The starting design is a 121-residue nanobody set against a response regulator receiver protein from Cyanophyceae. Every structure and binding effect described here is computed, and none is measured.

Target sequence: MTTRRILVVDDEEFIQEIVQSCFEDIAGWDVITASSGKEGLVKAMKEQPDAIVLDMMMPEMDGMTFLRYLKADPNIQSIPVVLITAKVDFTEPMRLLSLGVAGAIAKPFDPILLVDQVCNYLGW

Starting design: QWQLVESGGGLVQAGGSLRLSCTASGFKRSKYVAGWYRQTAGNEREWVAFISKRHRTSYADSVEGRFTISRDNAKNTVYLQMNSLKPEDTAVYYCAAIKNRGGSSSPKSYWGQGTPVTVSS

The predicted pose of the binder on its target:
Amino acid sequence: MTTRRILVVDDEEFIQEIVQSCFEDIAGWDVITASSGKEGLVKAMKEQPDAIVLDMMMPEMDGMTFLRYLKADPNIQSIPVVLITAKVDFTEPMRLLSLGVAGAIAKPFDPILLVDQVCNYLGW
Amino acid sequence: QWQLVESGGGLVQAGGSLRLSCTASGFKRSKYVAGWYRQTAGNEREWVAFISKRHRTSYADSVEGRFTISRDNAKNTVYLQMNSLKPEDTAVYYCAAIKNRGGSSSPKSYWGQGTPVTVSS
């Protein structure tokens, strides 16, 4: 058994805490949190997580800009990303492929199902 | 071995309140996350509320501000306080709990048998 390390990037502290609780309490994963896209990129470099769970709607650096920087940096470009996002067009399979992400989870989400959804997208 | 028993359902008029209970037996207290779901005939179960081991809570939009989930670890019991009830809240309510992941096995989810709630107009 391998312990996974997940970076959660979301500017809403309440959402971060719920997602962190799900990953730690249900999956036993090691969770790193970032409250902004910029902080998220720094932590992706420093901590080299096995995956990133990313909110698309953040102030200053939105998720699209985050993905652009992530994919431009060879040290972190291979880290898979699962989106958590308010009900937008990001759930379409062709849209997800064009963004280069493994999947997307709509807000509001069922906290009990979250781990299974992330695992399904990542092939874990 | 691990069992969840819901109680507290019943008939109530719109605008009224009910408190559902979910008592867990067969395990040590405070080592699970829990949630409430509801189901109407012919539909899939709908998530209602969630509470973490550390008492963080989350709610479906349809019940936010009206329902409160809480837990009493000494009694191994999770509660759902339902206020300002509407006819649309009529459903069978189910408690769910997930035990900590063990070894290489997936986390185990446990469900109660359900407690019916009817909200009359």

Numbering runs sequentially along each chain, without an antibody scheme. The binder's V33, I98 and P107 gather around target I26, while its K53, R54 and R56 meet the acidic target residues D25, E24 and E17, respectively. Binder Y37, W47 and F50 cover the target loop from D110 to I112. Each mutant is built from the best design so far, the incumbent, and compared with it.

## Mutant 1: S58->N

Binder S58, in CDR2, rests against target I18. The S58->N variant is predicted to bind less strongly. It yields no reliable pose, so a shortage of room for the larger amide is only a guess.

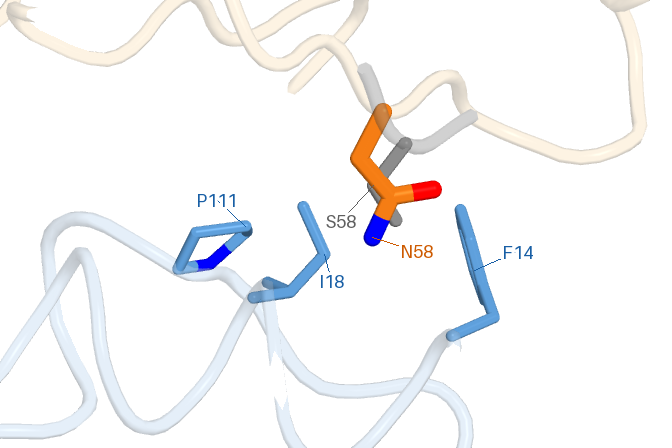
S58->N near target F14, I18 and P111, with the old side chain gray, the new one orange and target residues blue. These views use one predicted model apiece and draw its polar contacts as dashes; some don't hold up in repeat predictions, and the text doesn't count them.

## Mutant 2: K53->R + R56->L + N100->R

In CDR2, K53 makes a backbone hydrogen bond to target D25 and R56 forms a salt bridge with target E17. In CDR3, N100 grazes D25. With these swaps in place, predicted binding is stronger, and this mutant becomes the incumbent.

R53 now forms a salt bridge with D25, L56 lies against E17 without the charge pairing, and R100 stretches across target I26, A27 and G28. The arginines' reach plausibly helps, though no swap is tested alone.

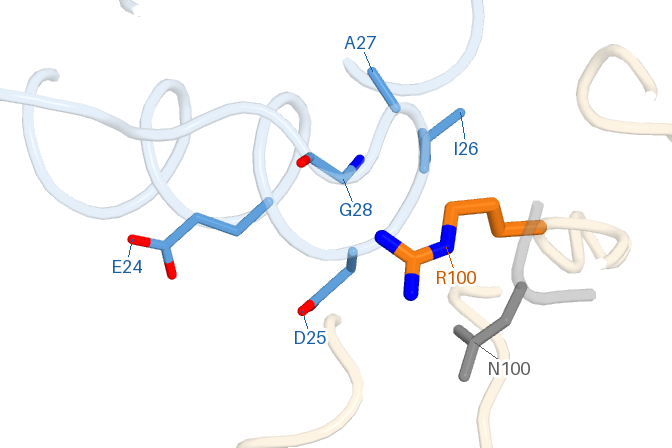
N100->R beside the target stretch from E24 to G28.

## Mutant 3: R54->K + L56->P + S106->P

In CDR2, R54 pairs with target E24 and D25, and L56 contacts target E17; S106 in CDR3 has no stable partner. The combination is predicted to be affinity-reducing and is dropped.

No dependable pose emerges. Either proline could distort its loop, or lysine could bridge two carboxylates less well than arginine.

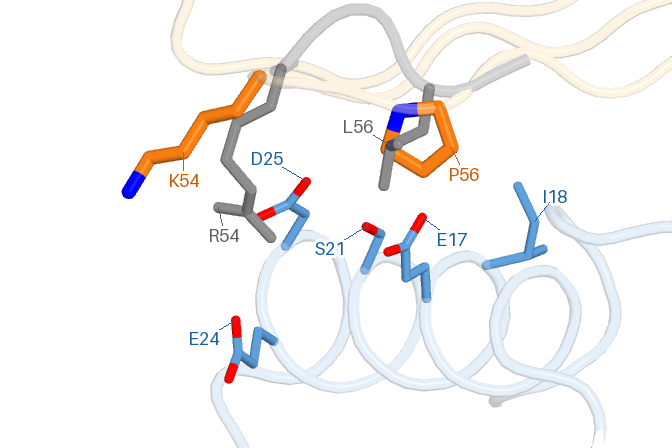
L56->P and R54->K with target E17, E24 and D25.

## Mutant 4: V33->I + S52->T + T57->A

V33 in CDR1 sits on target D25 and I26. In CDR2, S52 skims target S21 and D25, and T57 skims target F14 and I18. I'd call this set a predicted winner, and all three swaps carry forward.

I33 also reaches target P111, T52 settles on S21, and A57 stays peripheral. Binder W47, F50 and L56 gain target P108, F109 and F14, respectively, while Y37 and F50 leave target I112 and R54 loses its bridge to E24. The added methyl groups at 33 and 52 may improve the fit, but the credit cannot be divided.

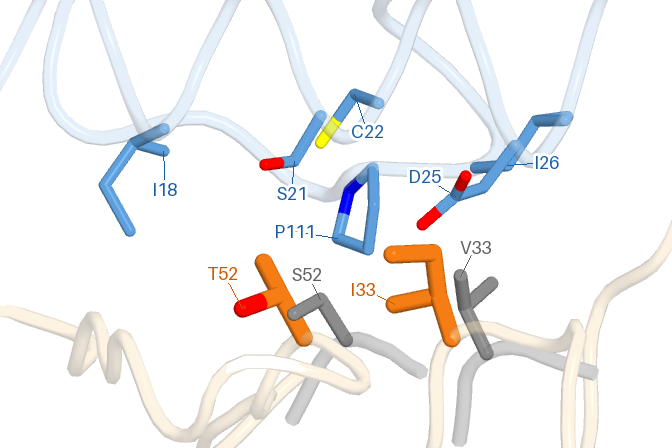
V33->I and S52->T among target S21, D25, I26 and P111.

## Mutant 5: A57->V

The newly placed A57 only brushes target F14 and I18. As modelled, A57->V renders the binder less sticky, so alanine stays.

Valine is just as marginal a contact, and binder W111 loses target I112. Branching might disturb the seating of CDR2, but the local contacts do not explain the decline.

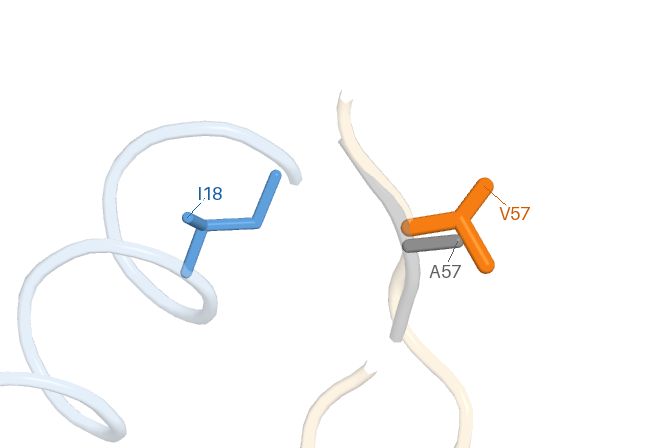
A57->V beside target I18.

## Mutant 6: K99->V

K99 in CDR3 has only glancing contact with target D25 and I26. The K99->V variant is predicted to bind more strongly and takes over as incumbent.

The contacts are unchanged and offer no explanation. Valine may steady the loop between binder I98 and R100, which both engage the target.

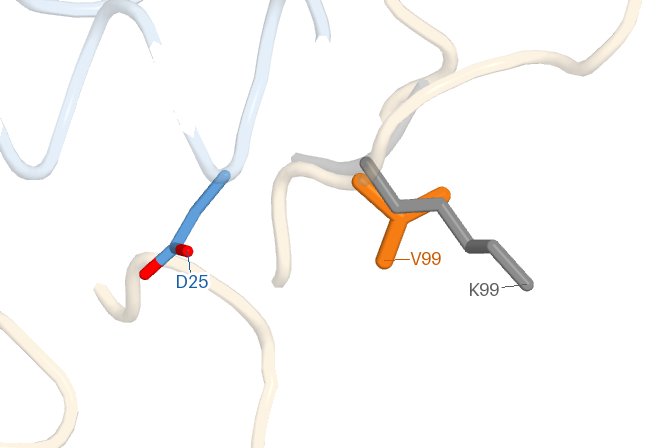
K99->V near target D25.

## Mutant 7: F50->V + R53->G + Y59->M

Within CDR2, F50 nestles among target I18, C22, F109 and P111, R53 pairs with target D25, and Y59 grazes target P108. With these swaps in place, computed binding is far weaker than for the incumbent, which stands.

There is no trustworthy pose to inspect. Removing a central aromatic ring and a salt bridge together is the likely cost.

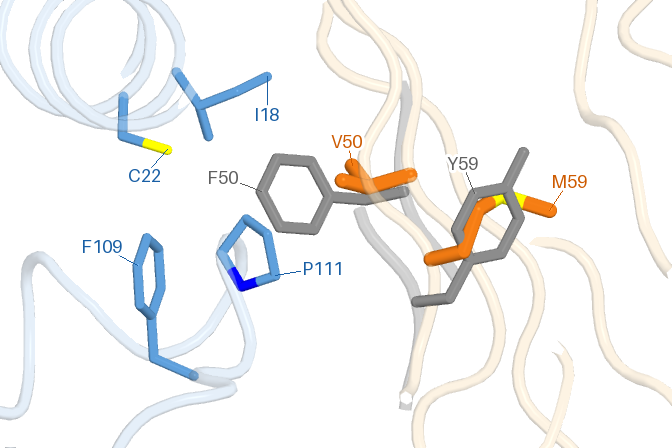
F50->V and Y59->M with target I18, C22, F109 and P111.

## Mutant 8: S109->V

Binder S109, late in CDR3, scarcely reaches target I112. The swap is predicted to be affinity-enhancing and is kept.

V109 presses against I112. Since this is a lone swap, better hydrophobic packing against the isoleucine is a reasonable explanation.

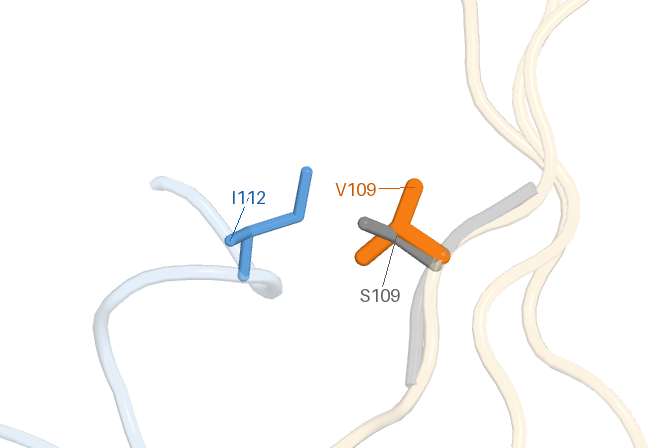
S109->V beside target I112.

## Mutant 9: K31->A + S58->T + R100->K

K31 in CDR1 brushes target D25, and S58 brushes target I18 and P108. R100 shares a backbone-to-backbone hydrogen bond with D25 and covers target I26 through G28. I'd call the trio a predicted loser by a wide margin, and it is discarded.

A31 has no lasting contact, T58 just reaches I18, and K100 loses the hydrogen bond and keeps only faint contacts. Binder Y32 gains D25 and R54 bridges to target E17, while I33 leaves target P111. Losing arginine's broad grip may matter despite the conserved charge, though the other swaps are also suspects.

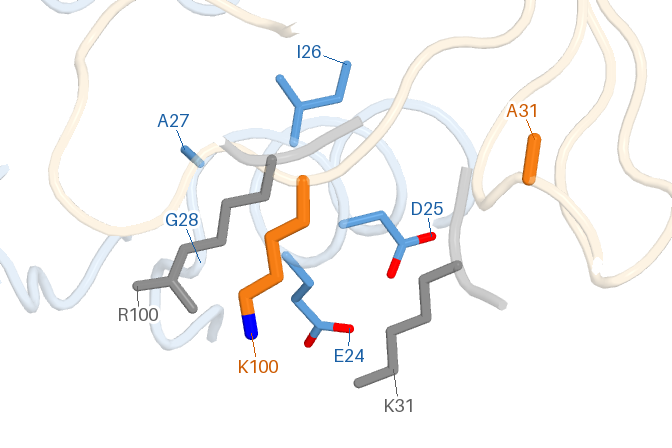
R100->K and K31->A with target E24 through G28.

## Mutant 10: K31->L

Binder K31 lies at the fringe of target D25. K31->L is expected to make the binder less sticky, so lysine remains.

L31 finds no steady partner. Again binder Y32 meets D25 and I33 leaves target P111, and now I98 also loses target P111 and I112. Lysine may help orient the binder through loose attraction to the acidic patch, which would fit the alanine mutant too.

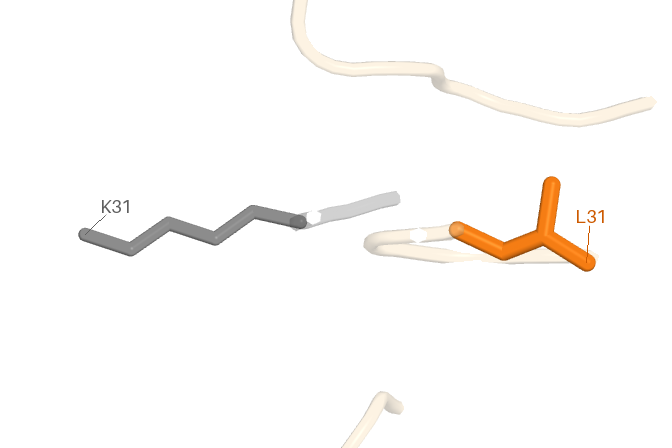
K31->L with the old binder laid onto the new pose and no target residue close enough to draw.

## Mutant 11: Y59->M

Binder Y59 lightly touches target P108. The Y59->M variant is expected to bind about as strongly, leaving the incumbent in place.

Methionine keeps the same faint contact. This suggests that the large loss in mutant 7 comes from F50->V, R53->G or both.

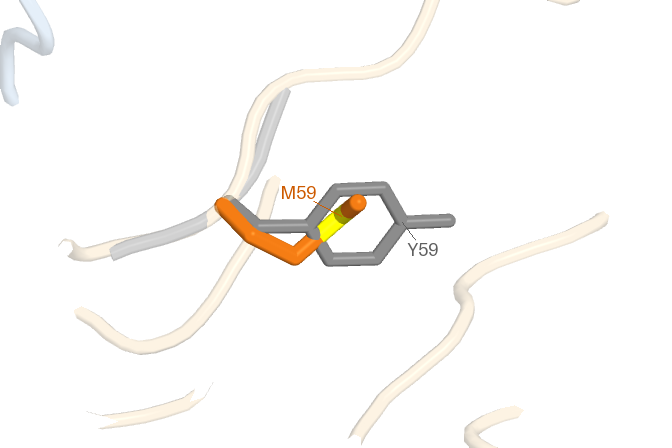
Y59->M, with no target residue near enough to draw.

## Mutant 12: R29->V + S105->E + P107->G

R29 in CDR1 has no consistent target contact. In CDR3, S105 skims target I26, A27, V115 and C119, and P107 rests on I26. With these swaps in place, predicted binding is about the same, and none is adopted.

V29 and E105 hold no steady contacts, and G107 merely grazes I26. Binder I33 loses target P111 and R100 loses A27. These contacts appear dispensable, unless the swaps offset one another.

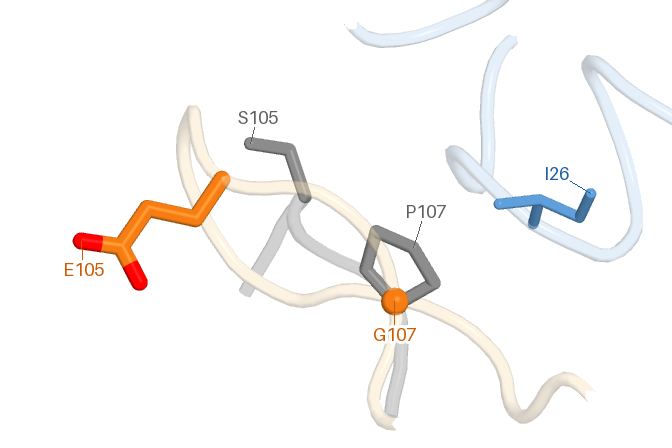
S105->E and P107->G near target I26, with the old binder laid onto the new pose.

## Mutant 13: S58->I

Binder S58 sits just within reach of target I18 and P108. The swap is computed to be sharply affinity-reducing and is rejected.

I58 contacts target I18 and F109, but binder F50 loses F109 and I33 loses target C22 and P111. The extra bulk seems to displace more valuable packing. Asparagine and threonine, also larger than serine, both appear here in weaker-ranked mutants.

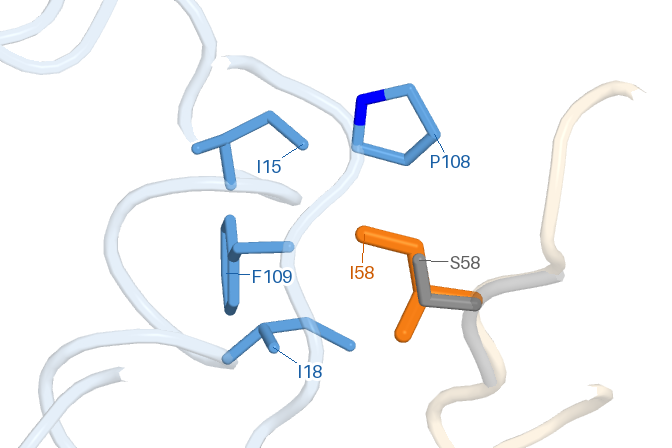
S58->I among target I15, I18, P108 and F109.

## Mutant 14: S105->T

Binder S105 hovers by target I26, A27, V115 and C119. I'd call S105->T neutral for predicted binding, and serine stays.

T105 makes firmer contact with C119, but a small addition at the rim is apparently worth little.

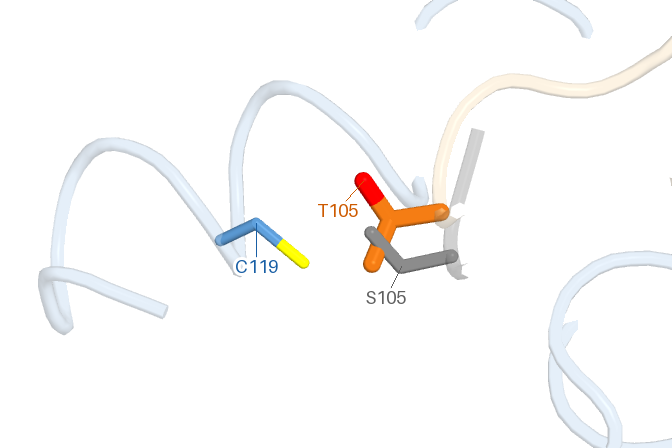
S105->T beside target C119.

## Mutant 15: L56->Y

Binder L56 lies along a target helix, on F14, E17 and I18. As modelled, L56->Y leaves the binder no more or less sticky, so the incumbent holds.

Tyrosine covers the same residues, while binder I33 gains target S21 and R54 bridges to E17. Leucine may already supply the useful packing.

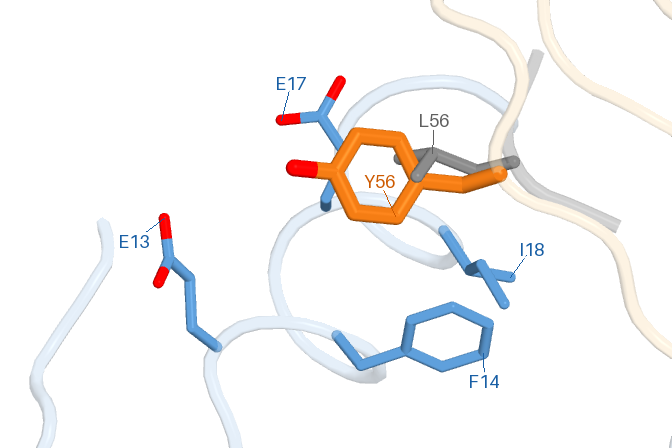
L56->Y with target E13, F14, E17 and I18.

## Mutant 16: L56->K

The same leucine, on target F14, E17 and I18, is now swapped for lysine. The L56->K variant is predicted to bind about as strongly and is not carried forward.

K56 keeps those contacts and adds a salt bridge to E17, and binder K31 closes on target D25. The cost of stripping water from the charges may cancel their attraction.

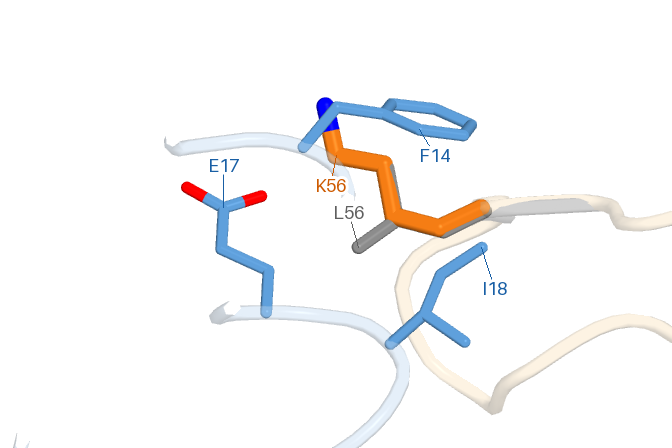
L56->K with target F14, E17 and I18.

## What the predictions favor

The best design is mutant 8, predicted to bind far better than the start. It carries V33->I + S52->T + K53->R + R56->L + T57->A + K99->V + N100->R + S109->V.

Final design: QWQLVESGGGLVQAGGSLRLSCTASGFKRSKYIAGWYRQTAGNEREWVAFITRRHLASYADSVEGRFTISRDNAKNTVYLQMNSLKPEDTAVYYCAAIVRRGGSSSPKVYWGQGTPVTVSS

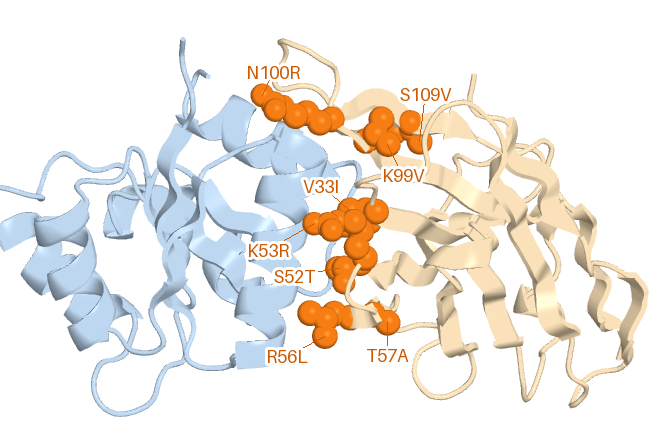
The final complex, with the target pale blue, the binder pale orange and side chains that differ from the start as orange spheres.

The predictions favor a hydrophobic face spanning the target's helical I18, C22 and I26 and its P108 to I112 loop. The binder supplies aromatics at 37, 47, 50 and 111, with Y37 hydrogen-bonding to target D110, and branched aliphatics at 33, 98 and 109. Beside that face, binder R53 and R100 hold target D25 and its neighbours, and T52 meets target S21. Only the valines at binder 99 and 109 are isolated gains; the other swaps arrive in groups.

Binder 56 accepts leucine, tyrosine or lysine, and 59 and 105 tolerate the single swaps tried. The predictions favor keeping 57 and 58 small and lysine at 31. They disfavor the combinations that put proline at 56 and 106 or remove F50, R53 or R100, as well as new contacts that come at the expense of the central packing.